Changing a minibinder against a DNA repair methyltransferase

The target is methylated-DNA-[protein]-cysteine S-methyltransferase from the Terrabacteria group.

Target sequence: MPAAPDFAARVYAVVARVPPGRVTTYGRVARAIGDPRGARMVGWALASVVPGSDIPCHRVVNRVGLLSGGWHFGHPDVMRDLLVGEDVPFADEYRVDLDACVWDPWEDDDSAEGPPRDAGVVLDAM

Starting binder sequence: SPIEIPKEEGKRWMLKALKIEFPDLDEESQKNAEKLMELLKTSDEVKITMMADGNYEVIIKDPSGKILKFSVYFN

Predicted structure:
């Protein structure tokens, strides 16, 4: 019996398809692998990619185009420079112009609602 | 694994990120974001960590000397 692919392998398969000059979002990847609330887990999977891998983790941004994972590359400037080198348009220093460059892994899928919102600032009780 | 961010670059980056996200936050998160942004401008005792999932933890001292912890979700 073949083993089902794990969550991370499904993430990598989708992200590997993002073309140069385009970006996708954590929520779009999560939706494409059948887990539309899994954007945080997509972040975990991308943070686990081995250095030197050809998985284009730099082409995954958050729902407003912010380079929210940029410190994983050592500095957000590194992620930004990779995207600039692929002619990805920017709306701000660390924000891509998402409407101009977003790639949907399900472009033929009629169920294309936007990804769920997952932004917040919580002051934790101590 | 979590990544501790250099203090001064991290403060600058977090301020920019919070400003970008601010219009889309709910009212409670907007109030917390305003508090965090003010503290980031004024406190010298701050630790910013990017968690493994790309979300952030900010531990910061307020003017009264109280240690506050913010969890910041951008994904």
């Amino acid at each position: 019996m073949p083993a089902a692919p794990d969550f991370a392998a499904r993430v990598y398969a989708v992200v590997a398809r993002v073309p140069p000059g385009r970006v996708t979002t954590y929520g779009r990847v999560a939706r494409a692998i059948g887990d539309p609330r899994g954007a945080r887990m997509v972040g975990w999977a991308l943070a686990s990619v081995v250095p030197g891998s050809d998985i284009p983790c730099h082409r995954v941004v958050n729902r407003v185009g912010l380079l929210s994972g940029g410190w994983h590359f050592g500095h957000p400037d590194v992620m930004r420079d990779l995207l600039v080198g692929e002619d990805v348009p920017f709306a701000d220093e660390y924000r891509v112009d998402l409407d101009a460059c977003v790639w949907d892994p399900w472009e033929d899928d009629d169920s294309a609602e936007g990804p769920p919102r997952d932004a917040g600032v919580v002051l934790d009780a101590m | 694994s979590p990544i501790e961010i250099p203090k001064e670059e991290g403060k600058r980056w977090m301020l920019k990120a919070l400003k970008i996200e601010f219009p889309d936050l709910d009212e409670e998160s907007q109030k917390n974001a305003e508090k965090l942004m003010e503290l980031l401008k004024t406190s010298d005792e701050v630790k910013i960590t990017m968690m493994a999932d790309g979300n952030y933890e900010v531990i910061i001292k307020d003017p009264s000397g109280k240690i506050l912890k913010f969890s910041v979700y951008f994904n």

All structures and effects on binding described here are computed predictions, not measurements.

What happens when the binder takes D53P in a loop and S71K in its third strand?

Result: D53P/S71K is predicted to strengthen binding and becomes the best design so far. The aspartate lay against target W44 and formed a salt bridge with R40, whereas the nonpolar proline settles among target Y26, G43, L46, A47 and H72. K71 keeps the backbone hydrogen bond to target V122 and turns serine's hydrogen bond with target D124 into a salt bridge. Either change could account for the gain.

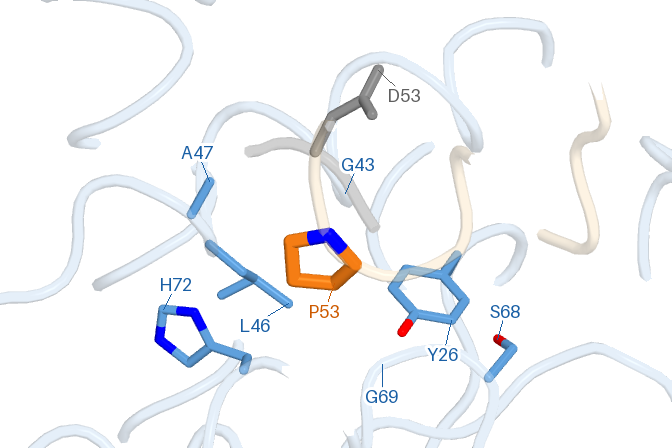
D53P, with the old binder laid onto the new pose, shows the old side chain in gray, the new in orange, and target residues including Y26, L46 and H72 in blue. These views use one predicted model apiece and draw its polar contacts as dashes; the text goes by what most predictions agree on, which may be fewer bonds.

What does W13Y do in the binder's first helix?

Result: It is predicted to be neutral, so W13 stays. Like tryptophan, tyrosine rests against target W71 and Y94. It gives up target S68 but reaches P76 and hydrogen bonds to the L67 backbone, suggesting that either aromatic ring suits this patch.

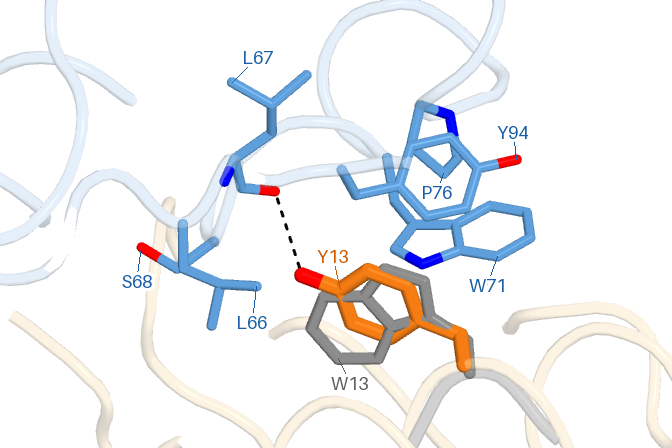
W13Y beside target L67, W71, P76 and Y94.

How does the binder fare with K16D/M50S, in its first helix and first strand?

Result: Predicted affinity is about the same, and neither change is kept. Reversing the charge at position 16 removes salt bridges to target D92 and E93. Serine replaces methionine's contacts with target G69, W71 and H72 by a hydrogen bond to H72. The contacts do not explain why these losses cost so little.

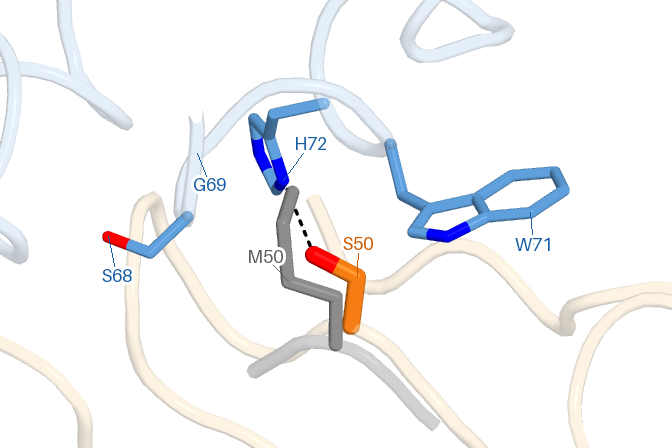
M50S near target G69, W71 and H72.

What if the binder's new loop proline becomes tryptophan, P53W?

Result: Predicted affinity is higher, and this variant, which still carries K71, is now the best design so far. Tryptophan retains the proline's neighbors and extends to target C57, G69 and F73. It also hydrogen bonds to target H72 and the backbones of G43 and L46. The large ring probably fills the pocket more completely, and unlike proline, tryptophan has both backbone and ring NH groups to donate hydrogen bonds.

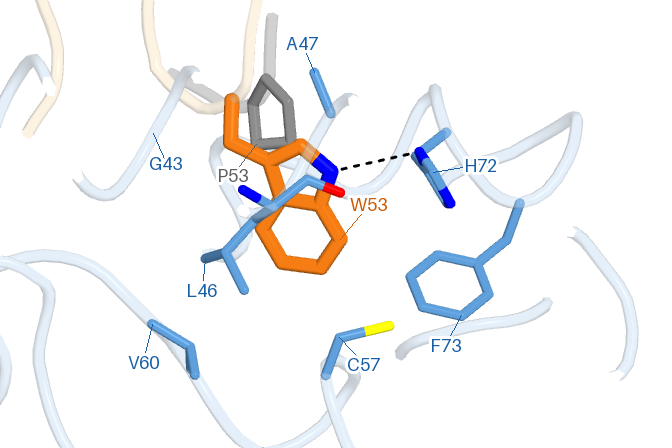
P53W among target G43, L46, C57, H72 and F73.

Does D24Y/V72I, in the binder's first helix and third strand, make a difference?

Result: The pair is predicted to be neutral and is set aside. D24 formed salt bridges with target R63 and R117, while tyrosine meets target V64 and hydrogen bonds to R95, perhaps an even trade. Isoleucine sits against target V121 just as valine did.

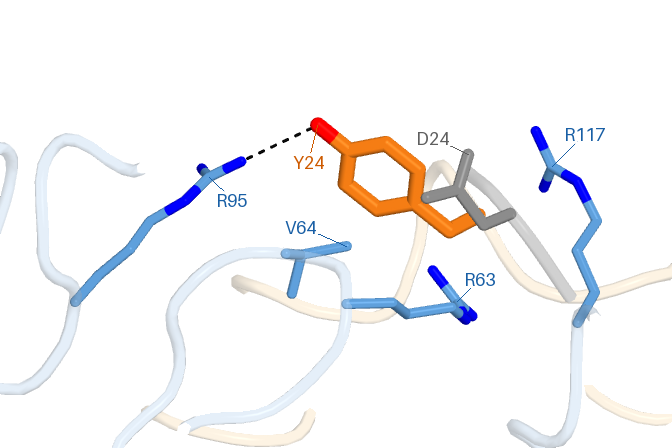
D24Y with target R63, V64, R95 and R117.

What about E9D/A33E, in the binder's first and second helices?

Result: Expected binding is essentially unchanged, and the variant is not kept. The shorter aspartate loses the hydrogen bond to target H75, and position 33 only grazes target V121 with either side chain. Neither site appears decisive.

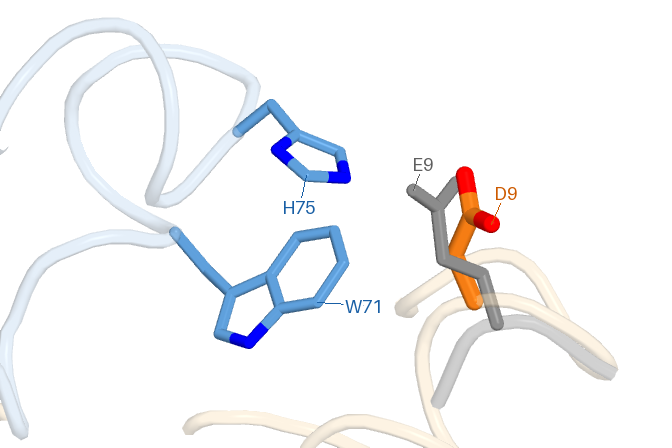
E9D near target W71 and H75.

What follows from K69R/F74R, which puts arginines in the binder's third strand and the loop after it?

Result: This variant is expected to be a much weaker binder and is dropped. R69 keeps its backbone bond to target D124 and adds a salt bridge there. R74 loses phenylalanine's contact with target L66 and its backbone hydrogen bond to S68. Replacing a nonpolar ring with a charge beside that leucine is the likelier cause, though the changes are not separated.

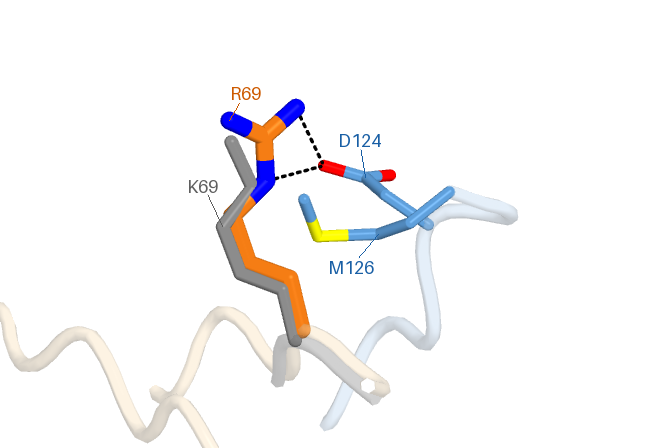
K69R alongside target D124 and M126.

How does N55Q, in the binder's second strand, affect binding?

Result: It is predicted to be harmless but brings no gain, so N55 remains. Asparagine only brushes target W44, while the longer glutamine hydrogen bonds to W44 and the R40 backbone. Such bonds may do little more than replace those the groups would make with water.

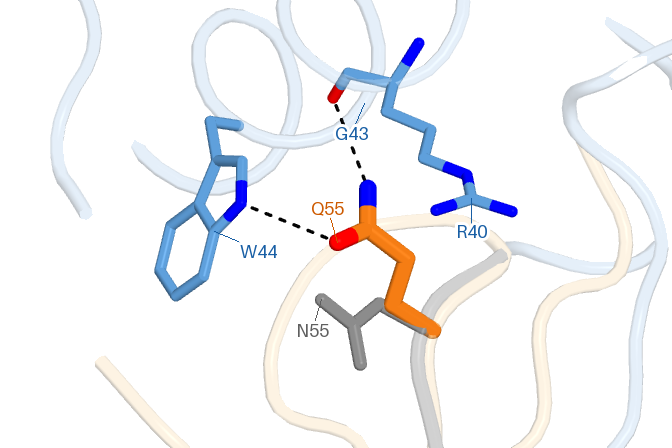
N55Q next to target R40, G43 and W44.

What comes of E21D/K35F, one change in each of the binder's first two helices?

Result: Predicted affinity holds level, and neither is adopted. D21 preserves the hydrogen bond to target N62 and adds a salt bridge to R63. F35 leans on target L123, which lysine hardly reached. Elsewhere, binder G54 loses its backbone bond to target S68, possibly offsetting these additions.

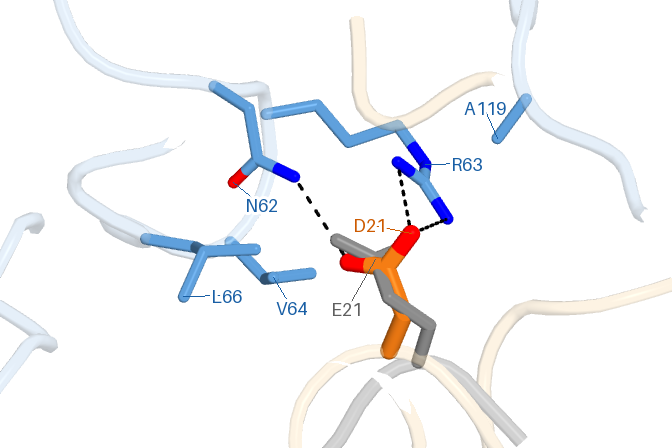
E21D near target N62, R63 and L66.

How does the binder respond to the loop changes W53L/F74H?

Result: They are predicted to weaken binding, so W53 and F74 stay. Leucine occupies the tryptophan's pocket but no longer reaches target C57 or F73, and the hydrogen bonds to L46 and H72 disappear. H74 keeps the backbone bonds to target N62 and S68 but loses L66. Both changes give up nonpolar contact, and either may contribute.

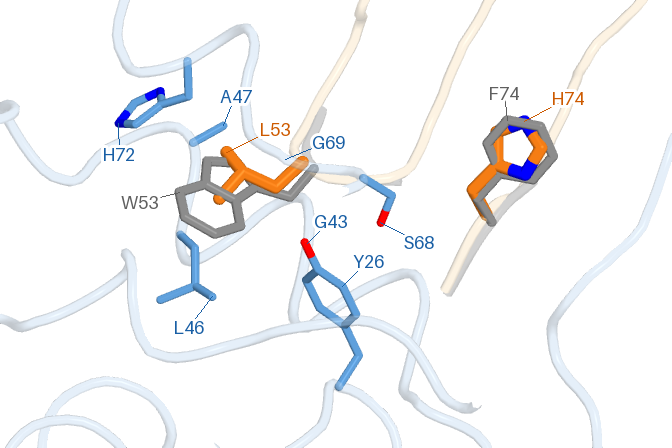
W53L/F74H with target Y26, L46, S68 and H72.

What does D24Y do in the binder on its own?

Result: It is predicted to be neutral here too, and D24 is retained. Tyrosine lies against target R63 and V64 and hydrogen bonds to R95, apparently making up for the lost salt bridges. This suggests that V72I was not masking an effect earlier.

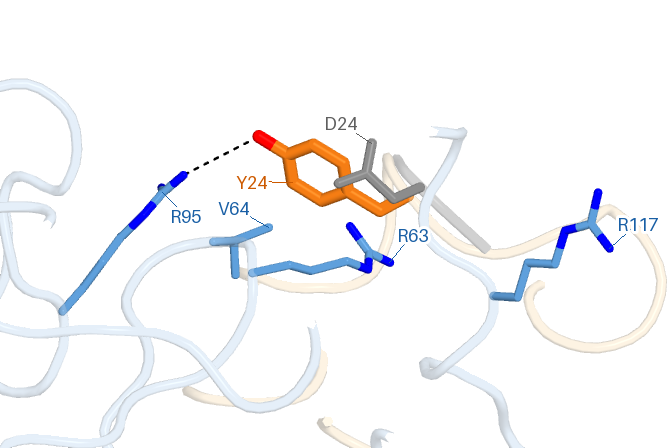
D24Y as a single change, among target R63, V64, R95 and R117.

Does L25I, in the loop after the binder's first helix, matter?

Result: Predicted binding hardly moves, and L25 stays. Leucine touches target A119 and G120, whereas isoleucine, which branches closer to the backbone, touches only A119. The exact shape of this nonpolar side chain seems to matter little.

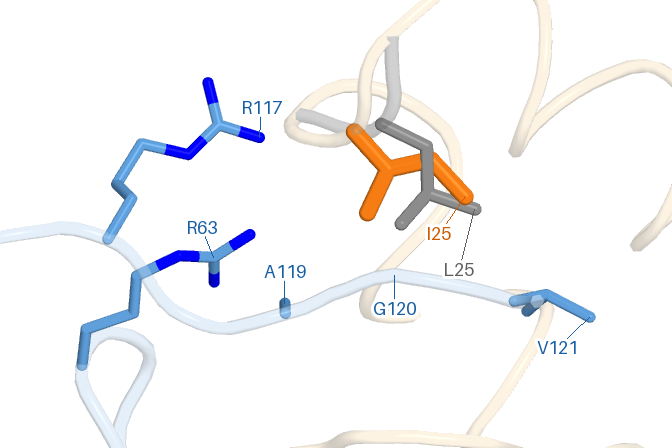
L25I beside target A119, G120 and V121.

What is the effect of I67W in the binder's third strand?

Result: The change is predicted to be neutral and is left out. Isoleucine contacts M126 at the end of the target chain, but tryptophan finds no lasting partner. That outlying contact appears dispensable.

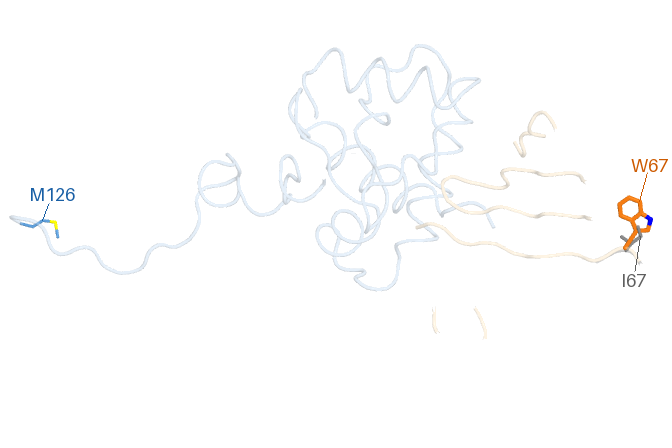
I67W and target M126.

What happens with I5V/F74Q, in loops near opposite ends of the binder chain?

Result: The pair is predicted to be strongly deleterious and is discarded. Valine still meets target W71, as isoleucine did. Q74 retains the backbone bonds to target N62 and S68 but loses L66, and binder W53 loses its hydrogen bond to target L46. Suspicion again falls on removing the F74 ring, although a contribution from I5V cannot be excluded.

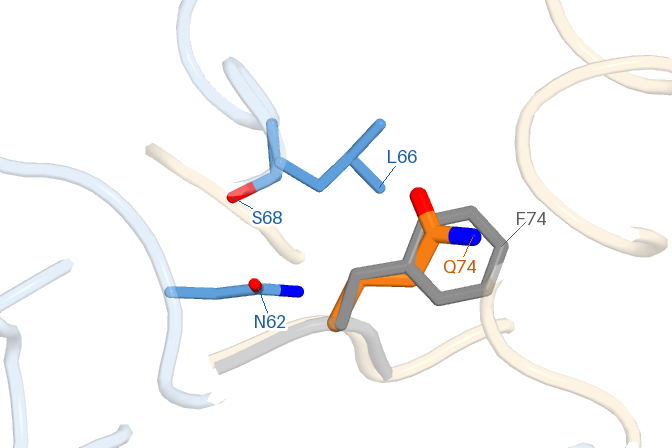
F74Q near target N62, L66 and S68.

How does P6A/K71R, in the binder's opening loop and third strand, compare?

Result: It is expected to bind about as well as the best design so far, which stands. Alanine gives up proline's contact with target W71. Arginine preserves both the backbone bond to target V122 and the salt bridge to D124, so either positive side chain seems to serve.

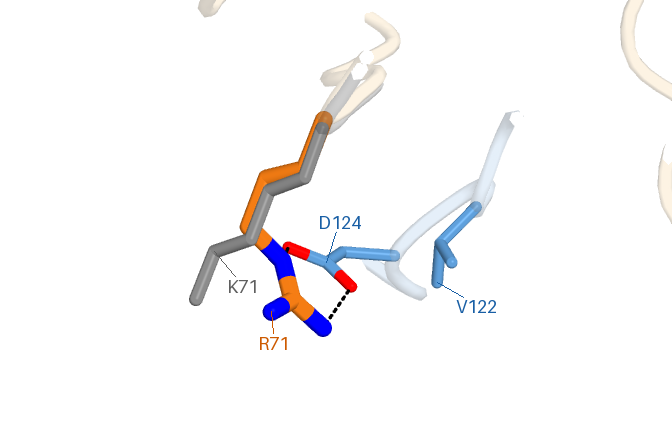
K71R alongside target V122 and D124.

What if the residues flanking binder W53 change, with A52L/G54N?

Result: Predicted affinity is far lower, and neither change is carried forward. Leucine contacts target W44, as alanine did. N54 hydrogen bonds to target Y26 and S68, but glycine's backbone-to-backbone bond with S68 is gone, and binder W53 loses its bonds to the target G43 and L46 backbones. Glycine allows turns that other residues strain to make, so its replacement may distort the loop, though the bulkier leucine could also be responsible.

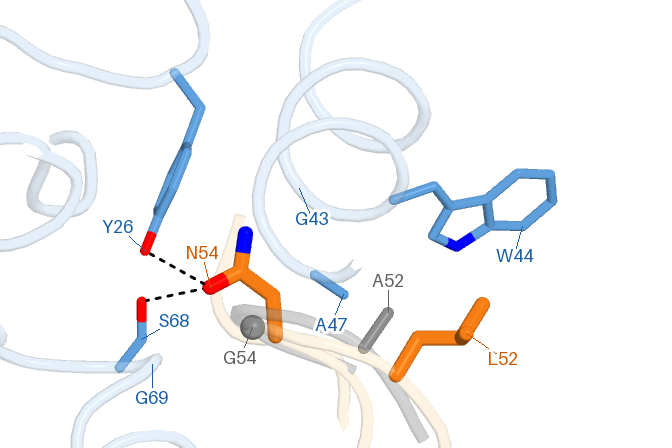
A52L/G54N with target Y26, G43, W44 and S68.

What do smaller side chains do in the binder's helices, with D24S/S29A?

Result: They are predicted to be harmless, though neither is kept. S24 replaces the salt bridges to target R63 and R117 with a hydrogen bond to R63. A29 lacks the hydroxyl that bonded to the target V121 backbone. These polar contacts seem to add little net benefit.

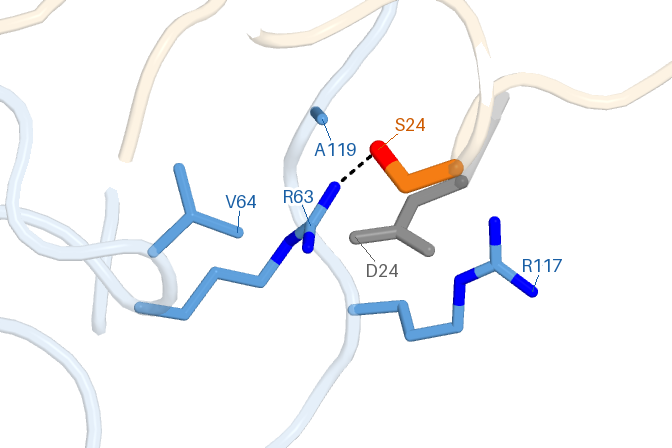
D24S near target R63 and R117.

Where does K69A, in the binder's third strand, leave binding?

Result: Predicted affinity is much the same, and K69 stays. Alanine loses lysine's side-chain contact with target D124 but keeps the backbone bond to it and still touches M126. Strand pairing runs through the backbone, which probably explains the tolerance.

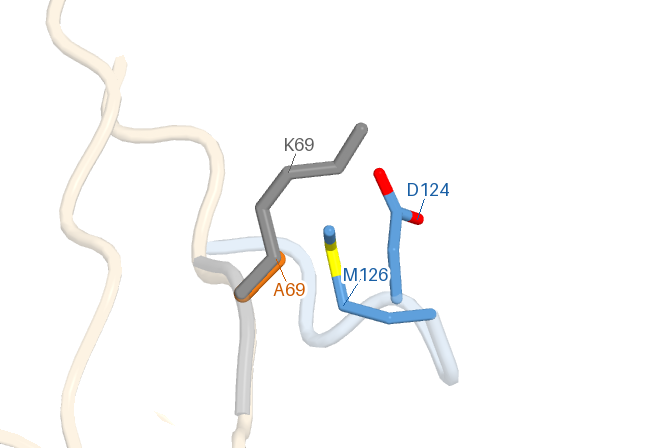
K69A beside target D124 and M126.

What does W13R/N75Y do, in the binder's first helix and at its C terminus?

Result: The variant is predicted to be very harmful and is rejected. Y75 keeps asparagine's contacts with target Y26, A39 and R40 and adds G43 and D118. R13, however, holds only target Y94, losing S68 and W71. Binder Y56 also loses target W71, and binder A17 and F74 lose target L66. The tryptophan may support this whole nonpolar cluster, but neither change is tested alone.

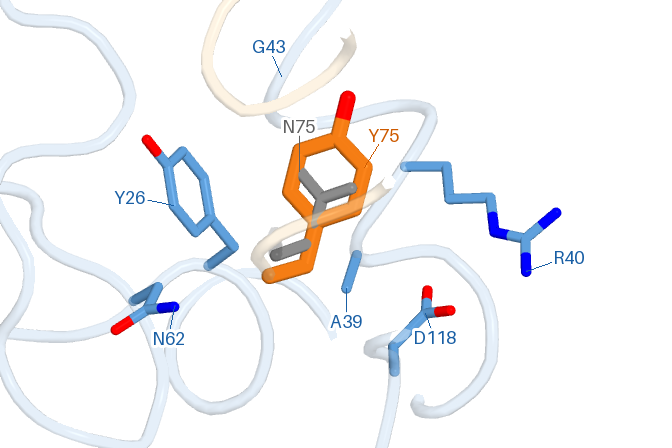
N75Y among target Y26, A39, R40, G43 and D118.

The best design overall carries D53W/S71K relative to the start, with the tryptophan reached by way of proline. It is predicted to bind far more strongly than the starting design, and its interface is modelled with confidence.

Final binder sequence: SPIEIPKEEGKRWMLKALKIEFPDLDEESQKNAEKLMELLKTSDEVKITMMAWGNYEVIIKDPSGKILKFKVYFN

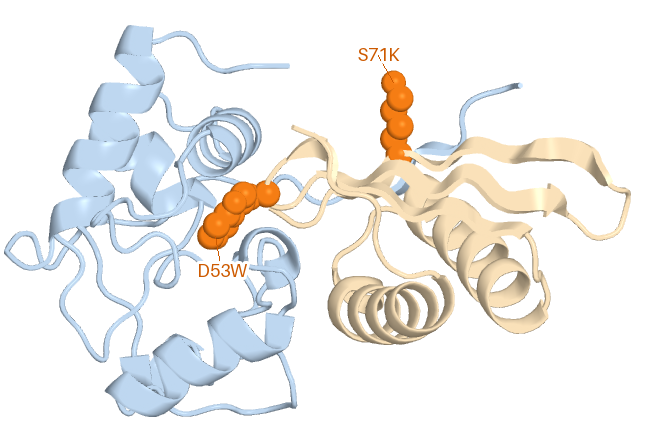
The final complex, with the target in pale blue, the binder in pale orange and the side chains of D53W/S71K as orange spheres.

For this target, the predictions most clearly favor tryptophan at binder position 53, filling the pocket lined by target Y26, L46, C57, H72 and F73 and making hydrogen bonds there. This is the only gain traced to a single change. They also favor keeping its neighbors small, as A52 and G54.

Beyond that pocket, they favor phenylalanine at binder position 74 against target L66, and tryptophan or tyrosine at position 13 against target W71 and Y94. The binder's third strand pairs with the backbone of target G120, V122 and D124, and lysine or arginine at binder position 71 complements the negative charge of D124.

The changes to avoid are polar or charged replacements for binder F74, arginine at 13, and added bulk on both sides of W53, with the caveat that all of this evidence comes from paired changes. Adding or removing hydrogen bonds and salt bridges elsewhere generally leaves predicted affinity where it was.